# Changes to a minibinder against a bacterial proline dehydrogenase domain

The target was a bacterial proline dehydrogenase domain-containing protein, and the binder had 66 residues. All structures and binding outcomes here were computed, and none was tested by experiment.

Target sequence: MEDHRYTERTVETAVRLGHAHPGAVAVALQAYLHRTPADLERLVEAKVGIRLCKGAYSESGEIAYRKRGEVDAAFARLANRLLTSASYAMIATHDERLIQHLLKQIERVRRTPGTYEFQMLYGVRRELQRRLDAEGYRLRVYVPFGREWYPYLMRRIAERPANVRFFLESLARG

Starting binder: MEKADIFVYLEDGLIKVEVRRPNGSVIEFTFPLSTSEEEIKKRVKEVSKDRGWDLDMGRYIIFEDN

Folding the sequences together gives this model.
Amino acid sequence: MEDHRYTERTVETAVRLGHAHPGAVAVALQAYLHRTPADLERLVEAKVGIRLCKGAYSESGEIAYRKRGEVDAAFARLANRLLTSASYAMIATHDERLIQHLLKQIERVRRTPGTYEFQMLYGVRRELQRRLDAEGYRLRVYVPFGREWYPYLMRRIAERPANVRFFLESLARG
Amino acid sequence: MEKADIFVYLEDGLIKVEVRRPNGSVIEFTFPLSTSEEEIKKRVKEVSKDRGWDLDMGRYIIFEDN
Repeated sequence: MEDHRYTERTVETAVRLGHAHPGAVAVALQAYLHRTPADLERLVEAKVGIRLCKGAYSESGEIAYRKRGEVDAAFARLANRLLTSASYAMIATHDERLIQHLLKQIERVRRTPGTYEFQMLYGVRRELQRRLDAEGYRLRVYVPFGREWYPYLMRRIAERPANVRFFLESLARG
Repeated sequence: MEKADIFVYLEDGLIKVEVRRPNGSVIEFTFPLSTSEEEIKKRVKEVSKDRGWDLDMGRYIIFEDN
């Protein structure tokens, strides 16, 4: 959801459906949008499951953060808030520093196992994924079809070009 | 070997396969509709093994996208 009008419709629909069908609704939010903190509060009130990702960085500076440091800080604040809520939390990132921070937060707030998960692409940060598996954390791994995973990756990870390049280099190493 | 549930369904004109572990971890695959059952099974087994999921490949559960 890149257009402001589509984002609002999606949030309104998810809130309505979340109230009507508790625990059965989920929506994705993009941390880089300035509106997302307000949207998150509406969604957690409705107990809507939330997939948090950084965003595509295609919006104007009036509606989105443009700098990586700002996006990272926004992601961390939103994820911390989400992890203290009753909503199912889906943390979509390959950023090990953010994940380590969130693991400490999860322990601090004693977030119940089974009420959150991490989400990553197959073949990215393989050692990190192995460690998360070994520690028993719930991890969802997406395996795109064929050799067309690059377009799929761009939609799912939506990070700055520098992060995308690092990601591709990590995948190539294997 | 750990028991796994395998769910197969259609979504957005694609074949979706989920391999689910008891702890709730999931490997989610996406395939074109033209992909053969043999190729799907081969890829699922390959990725599961690559991740060190020595899973007893359970029964396939098939349902259509809503």

The binder's third strand lay along a target strand, with V26, E28 and T30 making backbone hydrogen bonds to target L139, V141, V143 and F145. Binder E18 and E28 formed salt bridges with target R140. The binder's helix and the following loop met target Y122, R126, Q129 and D133. Each step modified the parent sequence, the best design up to that point.

## Step 1: S25Y/T30L/F31W/D50W

On the binder's third strand, S25 hydrogen-bonded to the backbone of target Y137 and L139, T30 paired with V143 and F145, and F31 grazed F145. Helix residue D50 bonded to target Y122 and R126. Predicted binding was much weaker, and the binder could not be placed reliably. Added bulk and lost polar groups may both have contributed.

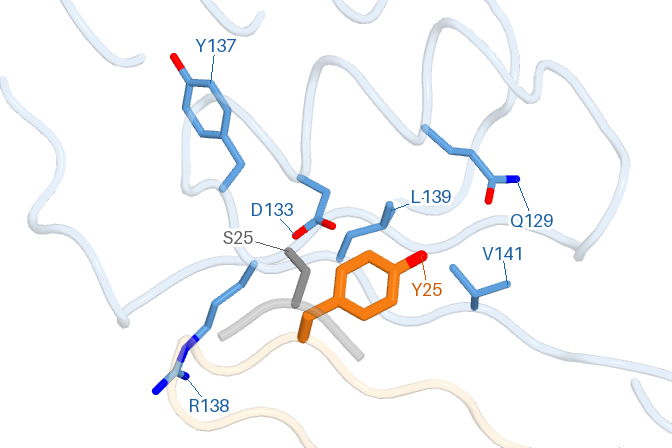
S25Y near target Y137 and L139, with the old side chain gray, the new one orange and target residues blue. In every panel, a dashed line is a polar contact in that particular model; the description keeps to bonds found in a majority of the models.

## Step 2: S25I/V26E/R51K/W53R

Besides S25, this changed V26, which paired with the target strand and rested on R140. Helix residue R51 bonded to target Q129 and D133, and loop residue W53 to D133. The predicted effect was strongly negative. No dependable pose emerged, leaving the cause unresolved.

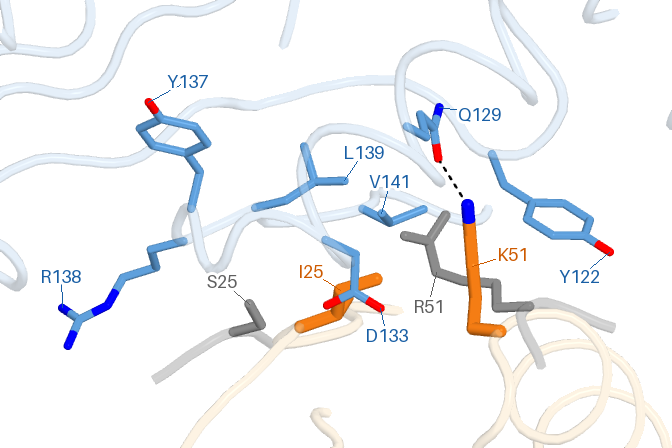
R51K and S25I with target Q129, D133, Y137 and L139.

## Step 3: S25F/F29V

S25 bonded to the target backbone, while F29, on the same strand, lay against target V143. The modelled interface deteriorated sharply, with no trustworthy placement. Phenylalanine cannot replace serine's hydroxyl and valine offers less packing surface, so either change could have mattered.

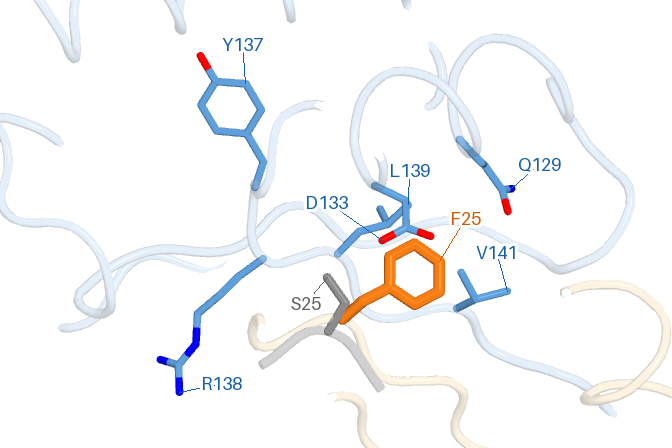
S25F beside target Y137, R138 and L139.

## Step 4: N23Y

N23, in the loop before the third strand, made a backbone hydrogen bond to target R138. The change was predicted to be deleterious. The binder shifted and Y23 only brushed R138. A backbone bond needs no particular side chain, so the effect was probably indirect.

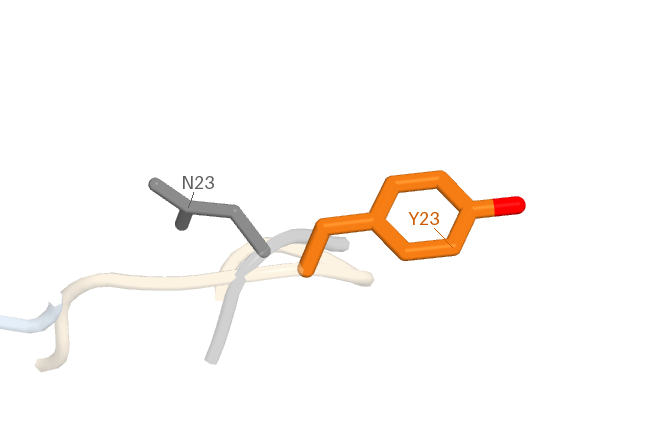
N23Y, with the old binder overlaid on the new pose and no target residue near enough to draw.

## Step 5: F31I

F31, on the third strand, made only marginal contact with target F145. Isoleucine was predicted to be neutral, and the parent sequence stayed. I31 packed against F145 and binder P32 reached target W149, but this extra nonpolar contact brought no evident gain.

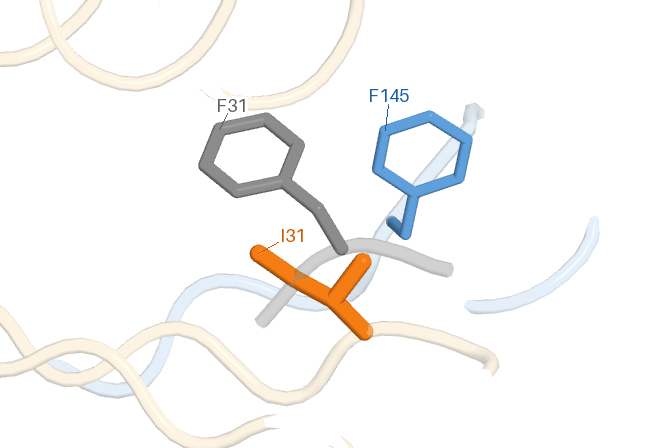
F31I next to target F145.

## Step 6: S25Q/E28I/F29L/V47T

Along with S25 and F29, this replaced E28, which paired with the target strand, bridged to R140 and leaned on Y142. Helix residue V47 touched target Y122 and V143. The changes were predicted to weaken binding greatly, and no credible pose was found. Removing the charge facing R140 was one plausible cause.

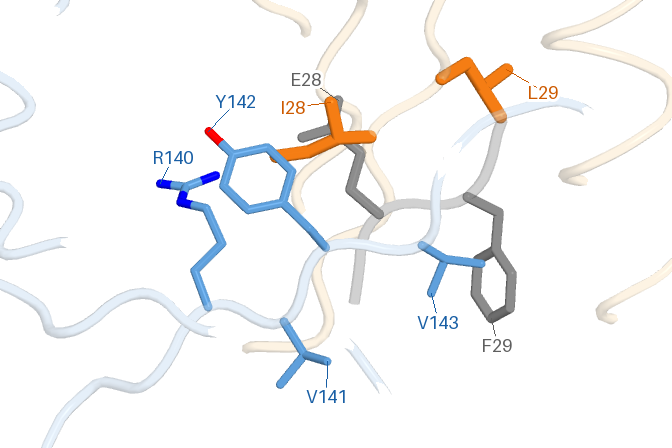
E28I and F29L along target R140, V141, Y142 and V143.

## Step 7: I27T/T30V/P32E/D50S

Strand residue I27 grazed target V141 and V143, T30 paired with V143 and F145, and loop residue P32 rested on F145. D50 held target Y122 and R126. The predicted effect was heavily negative, and the binder's position was uncertain. Serine could not preserve the R126 salt bridge, though that loss was not isolated.

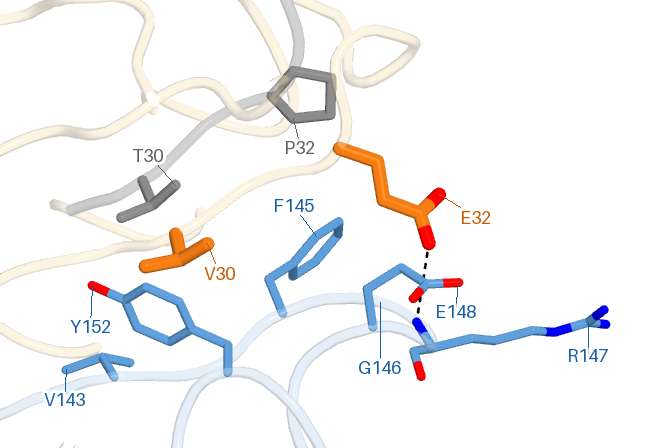
T30V and P32E near target V143, F145 and E148.

## Step 8: S25N/F29L/R43Y/R51A

S25 and F29 contacted the target strand. On the helix, R43 skimmed target Y122 and V143, and R51 bonded to Q129 and D133. Predicted binding fell steeply. Without a reliable model of the complex, no single change could be blamed.

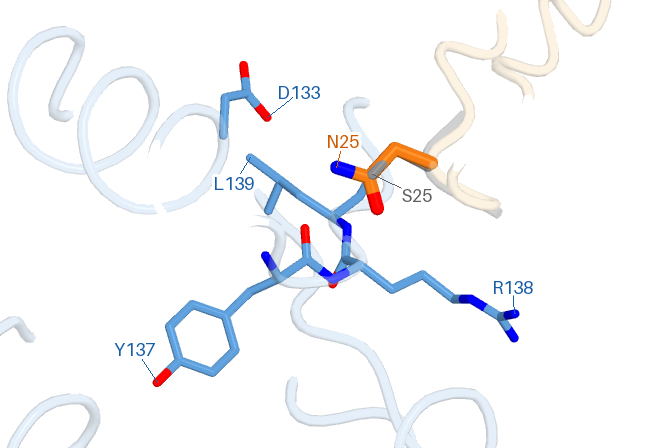
S25N, overlaid on the earlier design's pose, near target Y137, R138 and L139.

## Step 9: I27Y/F31Y

Both strand residues touched the target lightly, I27 at V141 and V143 and F31 at F145. The modelled interface deteriorated. The tyrosines packed against those same residues, and binder D12 and L14 reached target Y152. However, binder V47 left V143 and R51 lost its salt bridge with D133, suggesting that the rings displaced the helix.

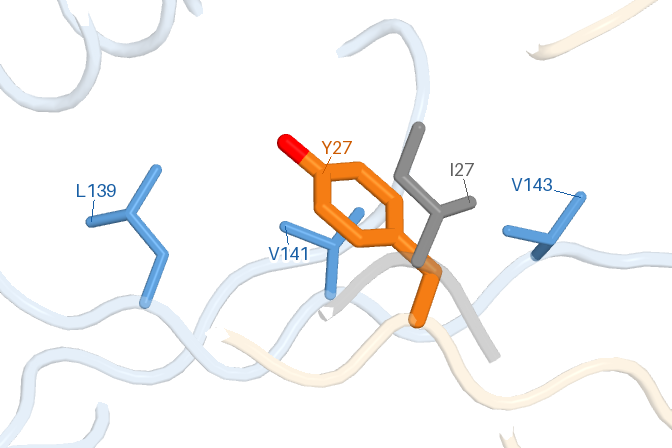
I27Y beside target L139, V141 and V143.

## Step 10: D50Y

From the helix, D50 hydrogen-bonded to target Y122 and formed a salt bridge with R126. Tyrosine was predicted to weaken binding. Y50 lay against R126 but made neither polar interaction, which suggested that packing was a poor substitute for a carboxylate here.

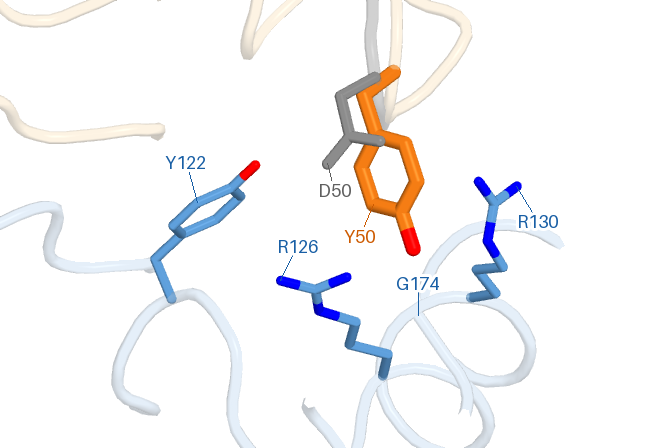
D50Y with target Y122, R126 and R130.

## Step 11: R51Q

Helix residue R51 hydrogen-bonded to target Q129 and formed a salt bridge with D133. Predicted binding was stronger, and this variant became the parent sequence. Q51 gave up the bridge, kept the Q129 bond and packed on V141. Binder D50 settled against Y122 and D12 gained a salt bridge with R160, while S25 lost its Y137 bond. The shorter, neutral side chain may have let the helix sit more snugly.

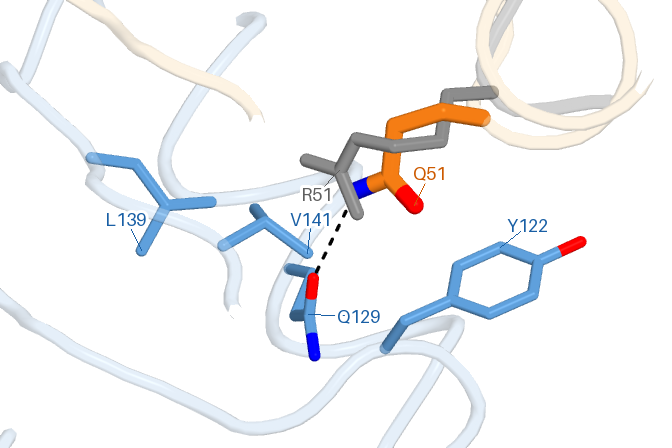
R51Q, with the old binder overlaid on the new pose, near target Y122, Q129 and V141.

## Step 12: F7Y/R21W/S25M/T30E

In the parent sequence, first-strand F7 grazed target E169, and second-strand R21 formed a salt bridge with D133. S25 bonded to and packed on L139, while T30 now only skimmed V143 and F145. The combination was predicted to be highly deleterious. M25 packed on L139 and V141 and E30 bonded to Y142, but Y7 and W21 made no lasting contact. The binder shifted, losing its N23 bond to R138 and D12 bridge to R160. The lost polar contacts probably outweighed the gains.

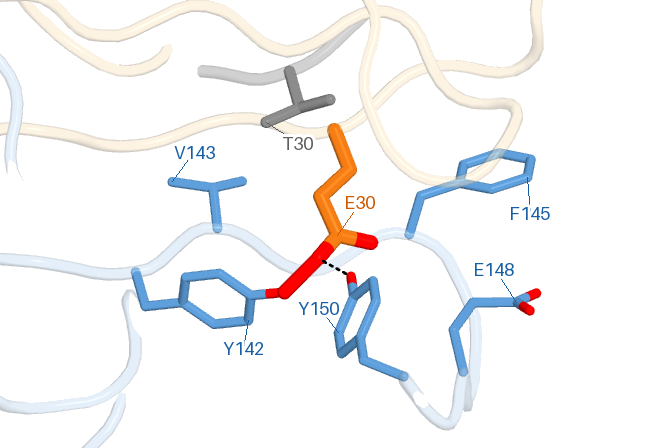
T30E near target Y142, V143 and F145.

## Step 13: N23W/V26G/F29M/F63Y

N23 bonded to target R138, V26 paired with the target strand and covered R140, and F29 lay on V143. F63, on the fifth strand, had no stable contact. Predicted binding was far weaker. Yet the backbone bonds survived, M29 still touched V143, and Y63 reached target E169 and R173. Glycine lost the R140 packing and may have loosened the strand, although its effect was not isolated.

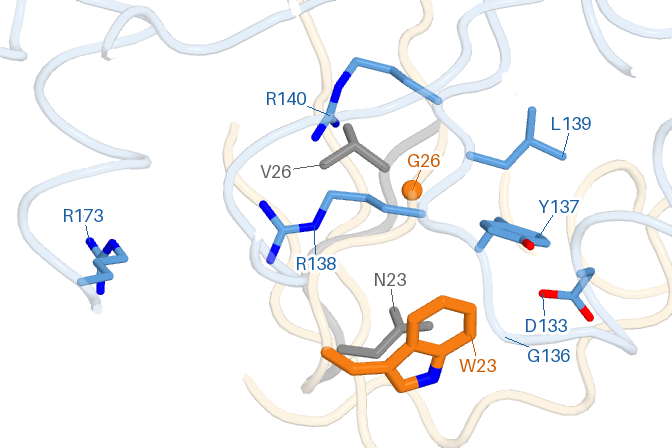
V26G and N23W near target R138, L139 and R140.

## Step 14: D12E/K42R/F63L/D65N

Loop residue D12 formed salt bridges with target R156 and R160. Helix residue K42, strand residue F63 and loop residue D65 had no persistent target contacts. The predicted effect was positive, and all four changes were carried forward. None of the new residues engaged the target steadily, so the contacts did not explain the gain.

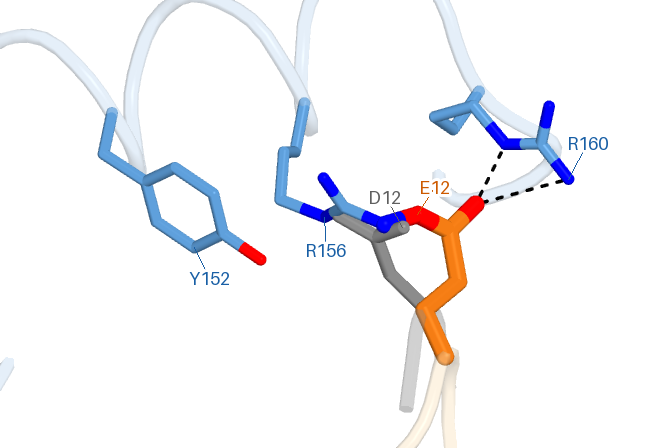
D12E with target Y152, R156 and R160.

## Step 15: L10K/P32A

L10, on the first strand, had no consistent target contact, and loop residue P32 rested on target F145. The modelled interface improved, and both changes joined the parent sequence. K10 made no stable contact, A32 only brushed F145, and the binder shifted. That repositioning may have helped, but neither change could be credited alone.

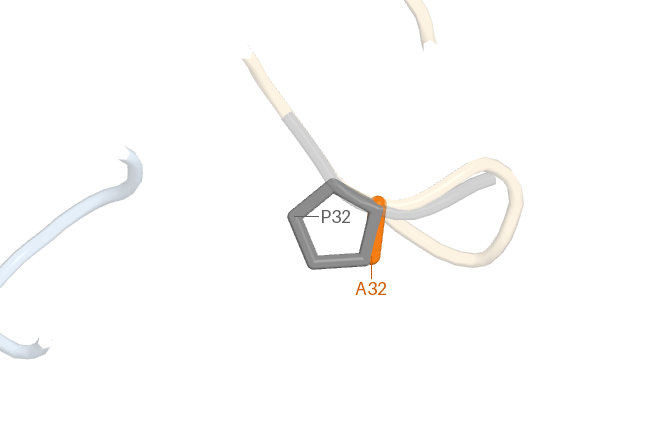
P32A, with the old binder overlaid on the new pose and no target residue close enough to show.

## Step 16: V26W/T30V

V26 paired with target L139 and V141 and packed on R140, while T30 lightly touched V143, F145 and Y152. The pair was predicted to weaken binding and was dropped. W26 kept valine's contacts, V30 lost touch with Y152, and binder I27 and W53 gained packing on V141. These small differences offered no clear explanation.

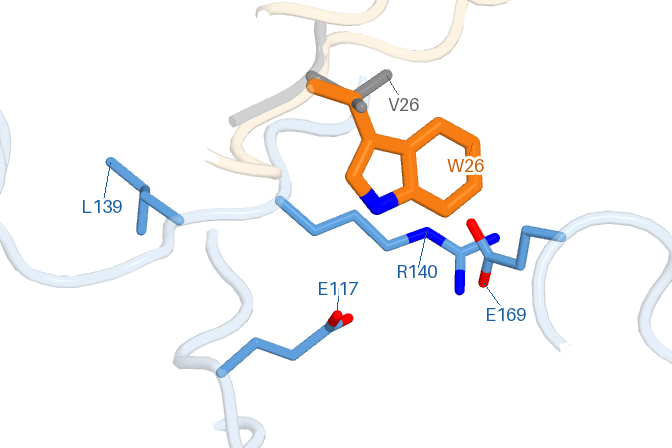
V26W near target L139, R140 and E169.

## The final design and what the target favors

The best design came from step 15 and carried L10K/D12E/P32A/K42R/R51Q/F63L/D65N. Its predicted binding was far stronger than the starting binder's, and its interface was modelled with confidence.

Final binder: MEKADIFVYKEEGLIKVEVRRPNGSVIEFTFALSTSEEEIKRRVKEVSKDQGWDLDMGRYIILENN

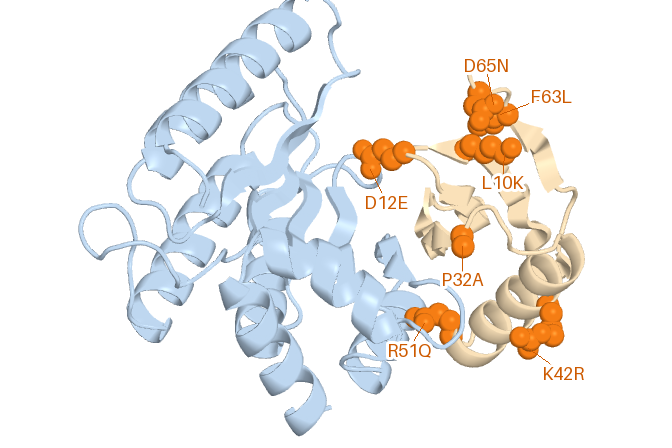
The final complex, with the target pale blue, the binder pale orange and side chains that differ from the start as orange spheres.

The predictions favored a binder strand paired with target L139, V141 and V143 through V26 and E28, preceded by the N23 backbone bond to R138. Acidic E18 and E28 met target R140, and nonpolar V26 and F29 covered R140 and V143. A small hydroxyl side chain at binder position 25 appeared to suit the L139 backbone. Every variant replacing it fared far worse, though always alongside other changes.

On the binder's helix, the predictions favored aspartate over tyrosine at 50, facing target Y122 and R126, and glutamine over arginine at 51, facing Q129 and V141. Nonpolar V47 rested on Y122, and second-strand R21 supplied the positive charge for target D133.

The predictions argued against tyrosine at binder position 23 or 50, or at 27 and 31 together. They also gave no support to adding contacts for their own sake, since extra packing often came with unchanged or weaker predicted binding.